Engineer: The target is the chromosome partitioning protein ParB from Alphaproteobacteria.

Target sequence: MMNEVLVRLDEIYVPVKLRKTLDEAEIEKIAESVMAEEAQRPVQVRQGKGRYVLISGLNQLEAVRALGEDTIQALIVQARRT

Starting nanobody, numbered sequentially: QVQLQESGGGLVQAGGSLRLSCAASGRTEGIKAYGWFRQAPGTEREFVAAIARESDKTYYADSVKGRFTISIDKAKNTVYLQMNSLKPEDTAVYYCAAKRGGPGGSSRIYWGQGTQVTVSS

Backbone model:
């Protein structure tokens, strides 16, 4: 069973707390990888009210958005459980 | 289908400058980004720079940051690479790339034939 799905970028809410994880150097490396057609790490999202909520992968999201893509690979996760 | 034609390569002394051009033709609607890559003999193709067509955001490999500038003329569908302060290590075949979006995230990248840049010491 595949765990990855394509999600529209406009359906993902980015919590303000994740902004401290932004790293322009990492975004440039991801943009390089996107342009080279390398396999992309999926972002992690959870289902929110009306939109998905980003859990991890802000730098990936920013690189993909910057290169004009409408969708991103995502893993839809639930609240953390053991 | 997208066709890409590079031009502007050549032989230049270290410290010199060159400007590469890449003209896009064919089905150019839907192109999301342009980029430049390079490949020296015996090495893997290396990312150089990219520009997002809609936002004009630019990205550079660490090895060229501050020396190379990517830009685009959207009316001509032409992307440029201004290369300054050239070093012998910049010697390579330079390839233009275009990333065209597709349904359901099935984007596709198109490549030019390449143009040789040789930097002598």
């Amino acid at each position: 069973m595949m765990n990855e799905v394509l999600v529209r970028l406009d359906e993902i809410y980015v919590p303000v707390k994740l902004r401290k994880t932004l790293d322009e150097a990492e975004i440039e490396k991801i943009a390089e990888s996107v342009m080279a057609e390398e396999a992309q790490r999926p972002v992690q999202v959870r289902q929110g009210k009306g939109r998905y909520v980003l859990i991890s992968g802000l730098n990936q999201l920013e690189a993909v958005r910057a290169l004009g893509e409408d969708t991103i690979q995502a893993l839809i996760v639930q609240a953390r459980r053991t | 289908q997208v066709q890409l034609q590079e031009s502007g390569g050549g032989l230049v002394q270290a410290g010199g400058s060159l400007r590469l051009s890449c003209a896009a033709s064919g089905r150019t609607e839907g192109i999301k980004a342009y980029g430049w890559f390079r490949q020296a003999p015996g090495t893997e193709r290396e990312f150089v720079a990219a520009i997002a067509r809609e936002s004009d955001k630019t990205y550079y490999a660490d090895s060229v940051k501050g020396r190379f500038t990517i830009s685009i003329d959207k009316a001509k569908n032409t992307v440029y690479l201004q290369m300054n302060s050239l070093k012998p290590e910049d010697t390579a075949v330079y390839y233009c790339a275009a990333k065209r979006g597709g349904p359901g995230g099935s984007s596709r990248i198109y490549w030019g034939q390449g143009t040789q840049v040789t930097v002598s010491s």

Analyst: All structures and binding outcomes here are computed predictions, not laboratory measurements.

Engineer: What does G35M do? This CDR1 glycine grazes the target's Met35.

Analyst: The mutant ranks far worse, with no reliable binding pose. A long side chain probably takes space the target's methionine needs.

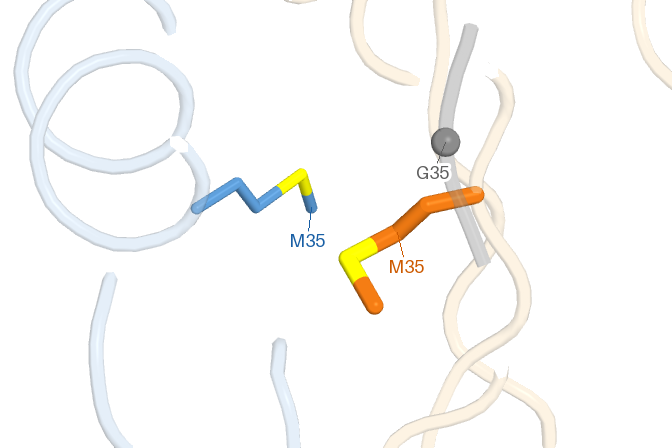
G35M beside target Met35, with the old side chain gray, the new one orange and target residues blue. Throughout, dashed lines are the polar contacts of just the one model drawn; some don't hold up in repeat predictions, and the text doesn't count them.

Engineer: And S107D, at a CDR3 serine that brushes the target's Glu69?

Analyst: It ranks worse. The aspartate makes no lasting contact, perhaps because Glu69 repels its negative charge.

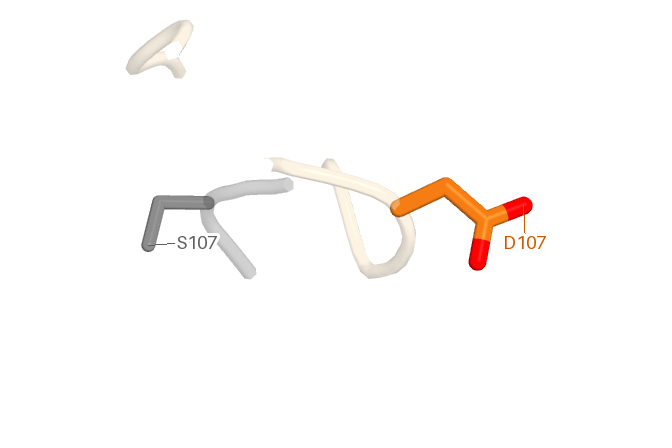
S107D, with the old binder overlaid on the new pose and no target residue close enough to draw.

Engineer: Ala52 in CDR2 lightly touches the target's Ala66 and Leu67. What about A52V?

Analyst: The modelled interface deteriorates sharply. Valine presses against both residues, but its branched bulk may keep the surrounding loop from settling.

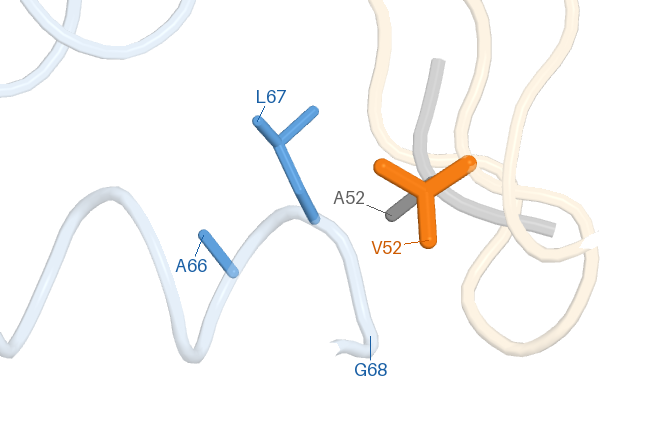
A52V with target Ala66, Leu67 and Gly68.

Engineer: How does I109V fare? The CDR3 isoleucine rests against the target's Met35 and Glu37.

Analyst: The modelled interface improves, making this the best design so far. Valine leaves Met35 but keeps Glu37 and adds a backbone hydrogen bond to it, while binder Gly105 gains one to target Thr71. The shorter side chain may let the loop sit closer.

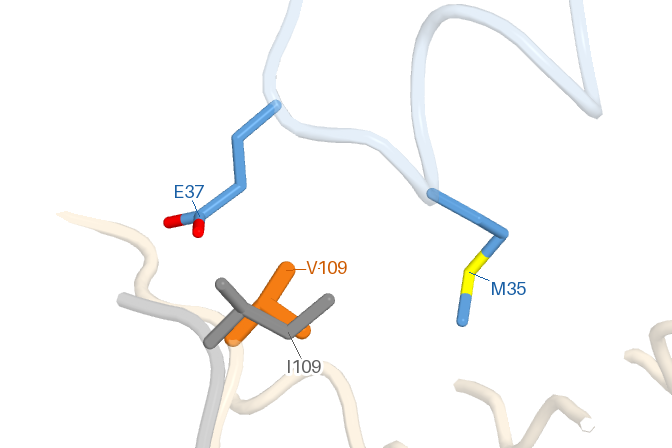
I109V with target Met35 and Glu37.

Engineer: On that design, what about K32N? This CDR1 lysine lies against the target's Gly68.

Analyst: The ranking hardly moves, so lysine stays. Asparagine keeps Gly68 and hydrogen-bonds to Glu69, and CDR2 gains contacts. However, binder Ser107 loses its own bond to Glu69 and Lys99 loses packing there, so the changes may cancel.

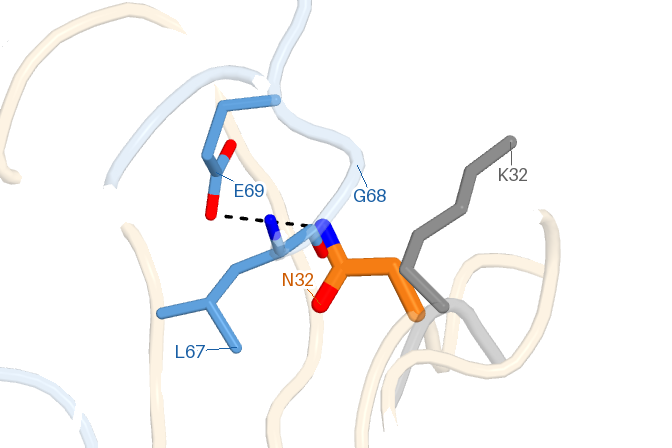
K32N with target Leu67, Gly68 and Glu69.

Engineer: Lys99 in CDR3 contacts the target's Val34, Met35 and Glu69, forming a salt bridge with the last. What does K99L do?

Analyst: It ranks far worse, and no dependable pose emerges. Leucine is greasy like lysine's stem, but lacks the reach and charge that probably anchor the loop to Glu69.

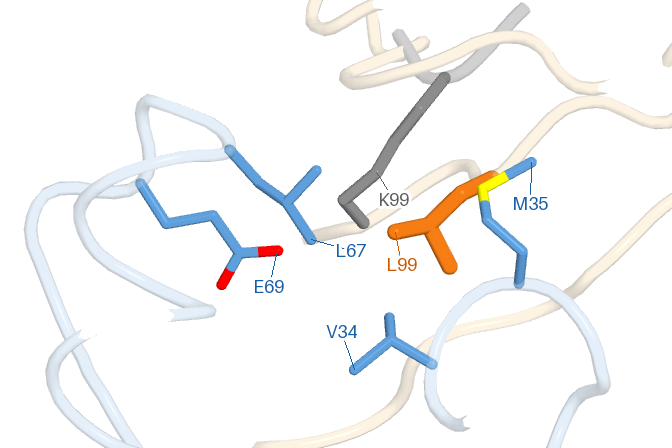
K99L with target Val34, Met35, Leu67 and Glu69.

Engineer: And G104A, where CDR3 skims the target's Leu6 and Thr71?

Analyst: The mutant ranks about the same and is set aside. Alanine touches both just as lightly, and binder Gly105 loses its bond to Thr71. The methyl seems to add nothing useful.

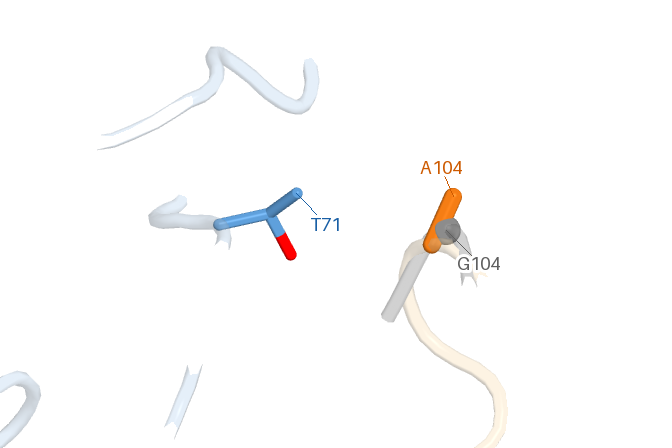
G104A with target Thr71.

Engineer: Ser106 in CDR3 has no consistent contact with the target. Does S106T matter?

Analyst: It ranks better and joins I109V in the best design so far. Threonine has no consistent partner either, so contacts don't explain the gain. Its branching might steady the loop.

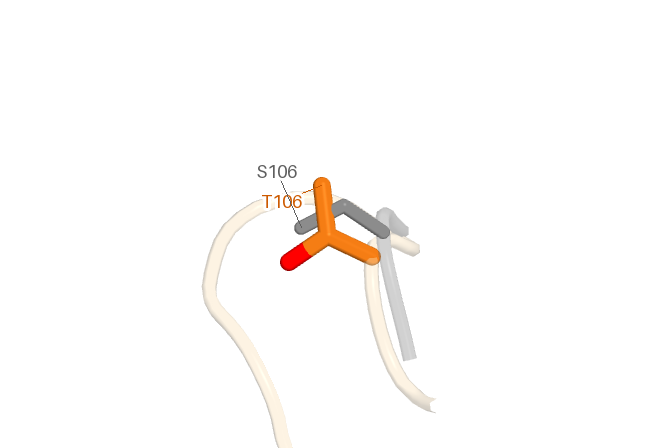
S106T, with no target residue close enough to draw.

Engineer: What about K99L in this background, where the lysine also touches the target's Leu67?

Analyst: Again the modelled interface deteriorates severely, leaving the binder's placement uncertain. The extra hydrophobic neighbor apparently cannot compensate for losing the salt bridge.

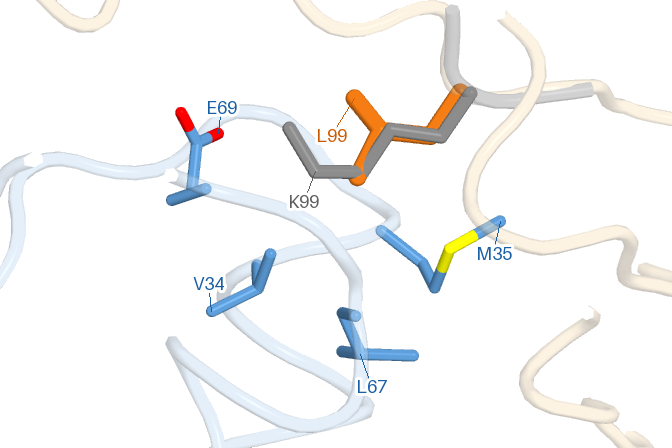
K99L overlaid on the earlier design's pose, with target Val34, Met35, Leu67 and Glu69.

Engineer: Tyr59 in CDR2 leans on the target's helical Glu28 and Ala31. How does Y59W compare?

Analyst: It ranks level with the best design so far, so tyrosine remains. Tryptophan also reaches Ala66 and Leu67, and binder Lys32 gains a salt bridge to target Asp70. Losses elsewhere, including Val109's backbone bond to Glu37, may offset that.

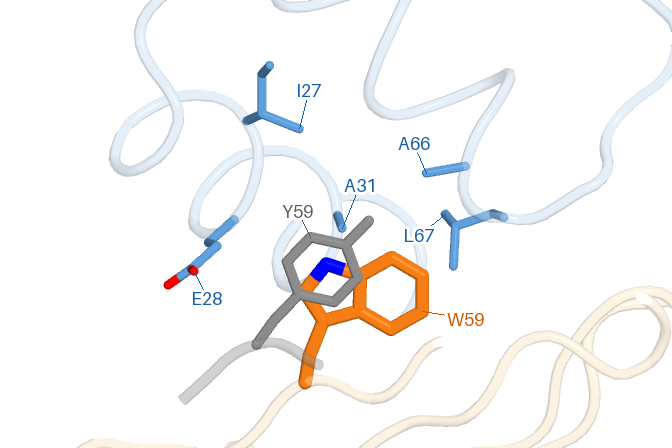
Y59W with target Ile27, Glu28, Ala31, Ala66 and Leu67.

Engineer: And A33V? This CDR1 alanine just reaches the target's Met35 and Leu67.

Analyst: That mutant ranks much worse. Valine sits more fully against both, while binder Lys99 loses packing with Leu67 and Glu69. The added bulk likely crowds that lysine.

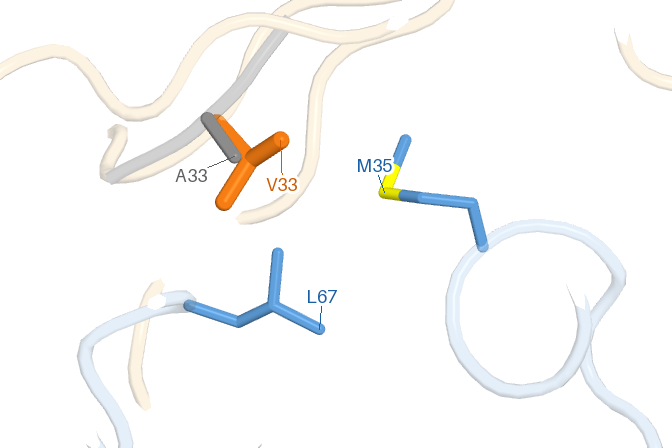
A33V with target Met35 and Leu67.

Engineer: Its neighbor Tyr34 has only a glancing contact with the target's Met35. What does Y34H do?

Analyst: The modelled interface is essentially unchanged, and the edit is dropped. Histidine is equally marginal, suggesting this side chain contributes little directly.

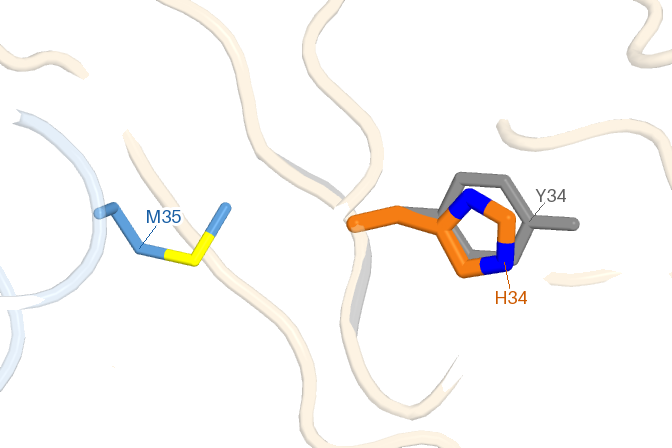
Y34H with target Met35.

Engineer: What happens with Y59L, replacing the ring against the target's Glu28 and Ala31?

Analyst: The modelled interface deteriorates greatly. Leucine retains only Glu28, and CDR3 loses contacts with target Leu67 and Thr71. Since tryptophan is tolerated, this spot probably needs a broad aromatic face.

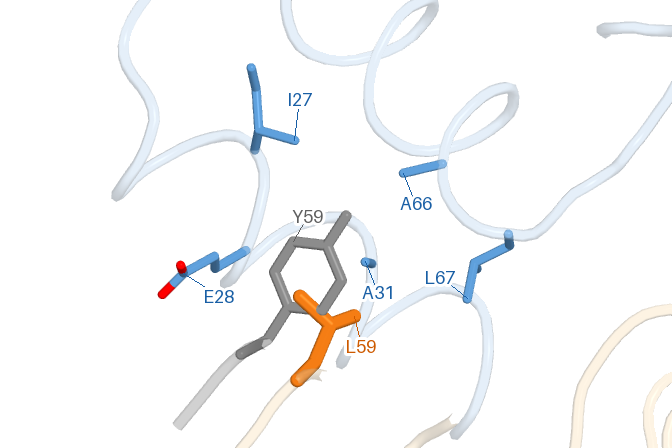
Y59L with target Ile27, Glu28, Ala31, Ala66 and Leu67.

Engineer: And G35D, at the binder glycine that grazes the target's Met35?

Analyst: It ranks far worse, without a trustworthy pose. Burying a charge beside methionine would be costly, but G35M fares badly too, so lack of room is the likelier shared cause.

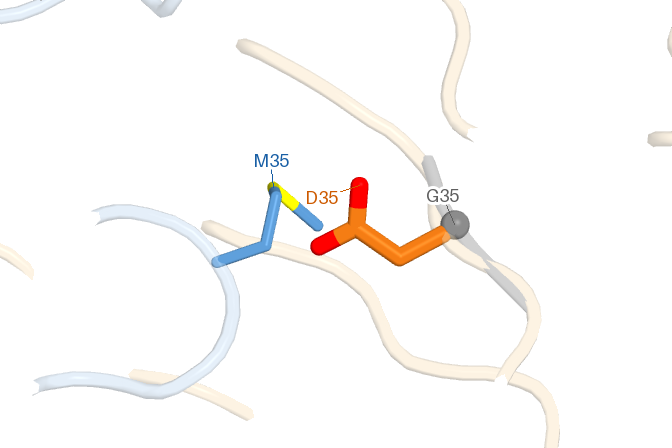
G35D overlaid on the earlier design's pose, with target Met35.

Engineer: Binder Ala52 now brushes only the target's Ala66. How does A52G fare?

Analyst: The modelled interface improves, and the edit joins I109V and S106T in the best design so far. Glycine lightly touches Ala66 and Leu67. Binder Ser55 now nestles against Ala66 and hydrogen-bonds to its backbone, and Ala33 meets Leu67, although CDR3 gives up contacts with Leu67 and Thr71. Together with valine's result, this suggests less bulk lets CDR2 approach the helix.

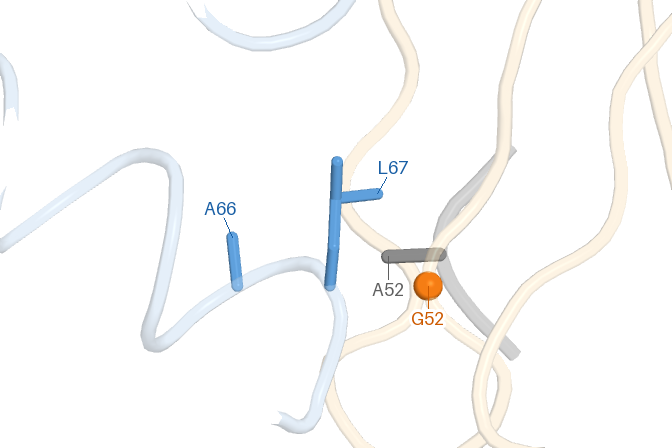
A52G with target Ala66 and Leu67.

Engineer: With that in place, what does K99L do? The lysine still touches the target's Val34 and Met35 and pairs with Glu69.

Analyst: Once more it ranks far worse, with no convincing pose. The dependence on lysine holds across backgrounds, though leucine alone cannot separate the role of charge from that of shape.

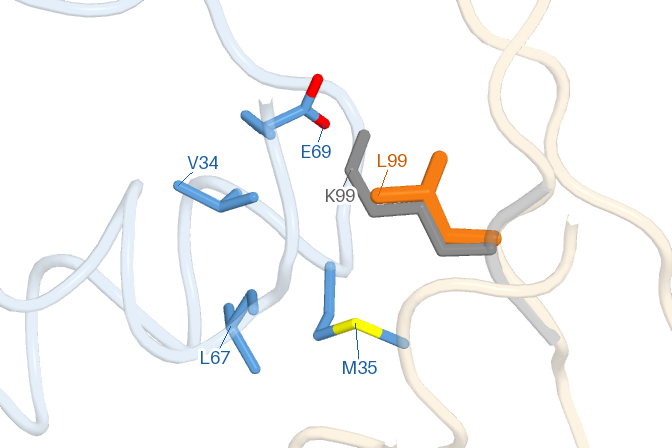
K99L overlaid on the earlier design's pose, with target Val34, Met35, Leu67 and Glu69.

Engineer: And R108K, at a CDR3 arginine that skims the target's Glu37?

Analyst: It ranks neither better nor worse, so arginine stays. Lysine keeps the charge and the faint contact, which probably makes them interchangeable here.

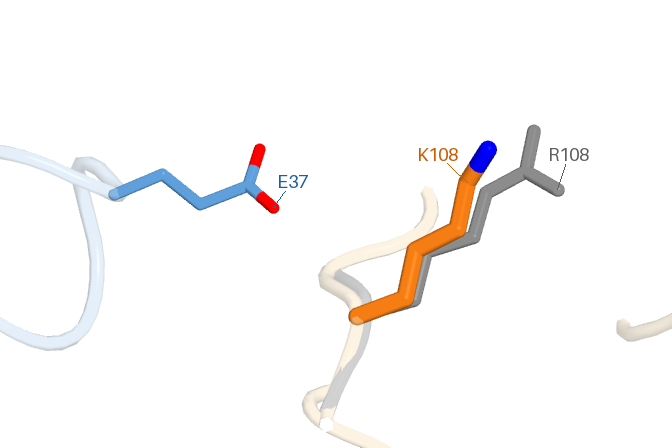
R108K with target Glu37.

Engineer: What about S55K? This CDR2 serine sits against the target's Ala66 and hydrogen-bonds to its backbone.

Analyst: The mutant ranks worse. Lysine finds no stable partner, and a new salt bridge from binder Lys57 to target Glu24 doesn't make up the loss. A short hydroxyl seems better suited to this close approach.

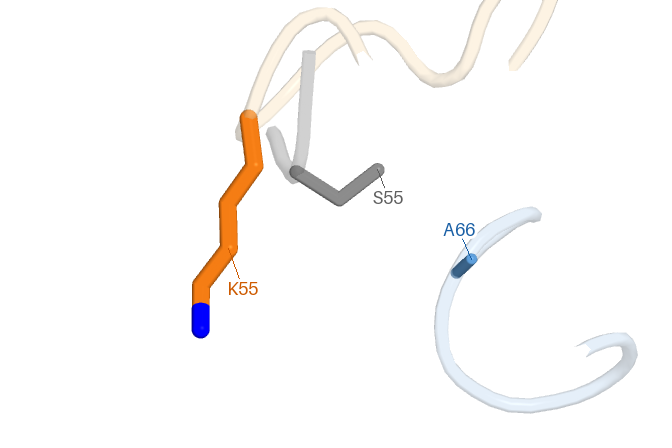
S55K with target Ala66.

Engineer: And K32Y, at the CDR1 lysine against the target's Gly68?

Analyst: The modelled interface deteriorates markedly. Tyrosine covers Leu67, Gly68 and Glu69 and hydrogen-bonds to Glu69, while binder Ser107 loses its bond and Lys99 its packing there. The neutral K32N shares those losses, so they don't explain the drop. The ring's bulk may be responsible.

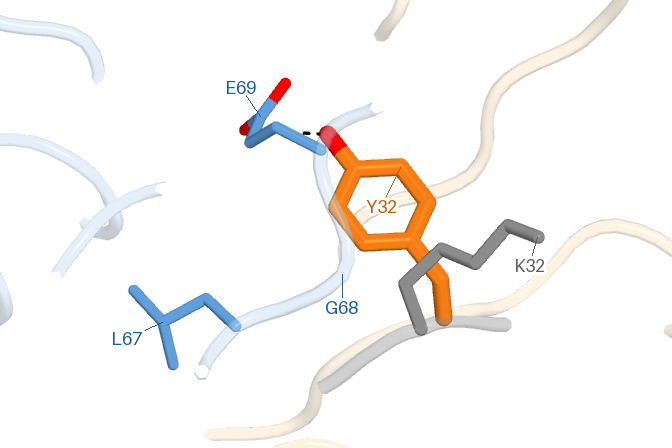
K32Y with target Leu67, Gly68 and Glu69.

Engineer: Which design is best overall?

Analyst: A52G+S106T+I109V, which ranks far better than the start and has a confidently predicted interface.

Final sequence: QVQLQESGGGLVQAGGSLRLSCAASGRTEGIKAYGWFRQAPGTEREFVAAIGRESDKTYYADSVKGRFTISIDKAKNTVYLQMNSLKPEDTAVYYCAAKRGGPGGTSRVYWGQGTQVTVSS

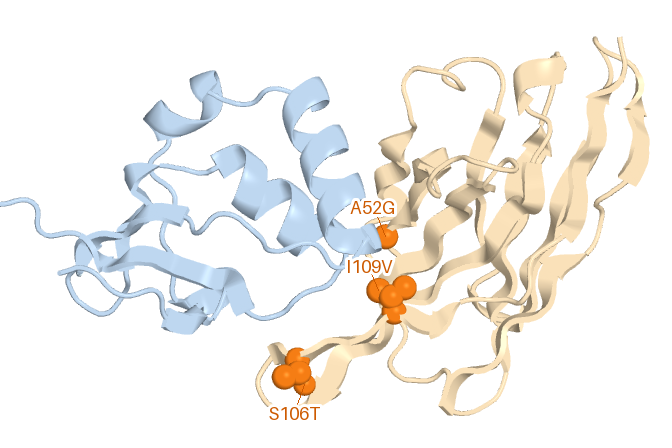
The final complex, with the target pale blue, the binder pale orange and side chains that differ from the start as orange spheres.

Engineer: What does this target want from a binder?

Analyst: The predictions favor covering the helical patch around target Ala31, Met35, Ala66 and Leu67, with polar contacts at its edges. Binder Lys99 appears central, lying along Val34 and Met35 and pairing with Glu69, which Ser107 also hydrogen-bonds. Position 59 favors a large aromatic, Ser55 supplies a small donor to Ala66's backbone, and Val109 allows a backbone bond to Glu37. Thr106 helps for unclear reasons. The binder's framework residues Phe37, Phe47 and Lys65 meet target Met35, Glu32 and Glu28 respectively, though no edit tests them.

The predictions also favor leaving room, with glycine at binder positions 35 and 52 and alanine at 33. Avoid added bulk there, tyrosine at 32, leucine at 59 or 99, lysine at 55 and aspartate at 107. On this surface, a side chain that touches more of the target often makes the modelled fit no better, and sometimes much worse.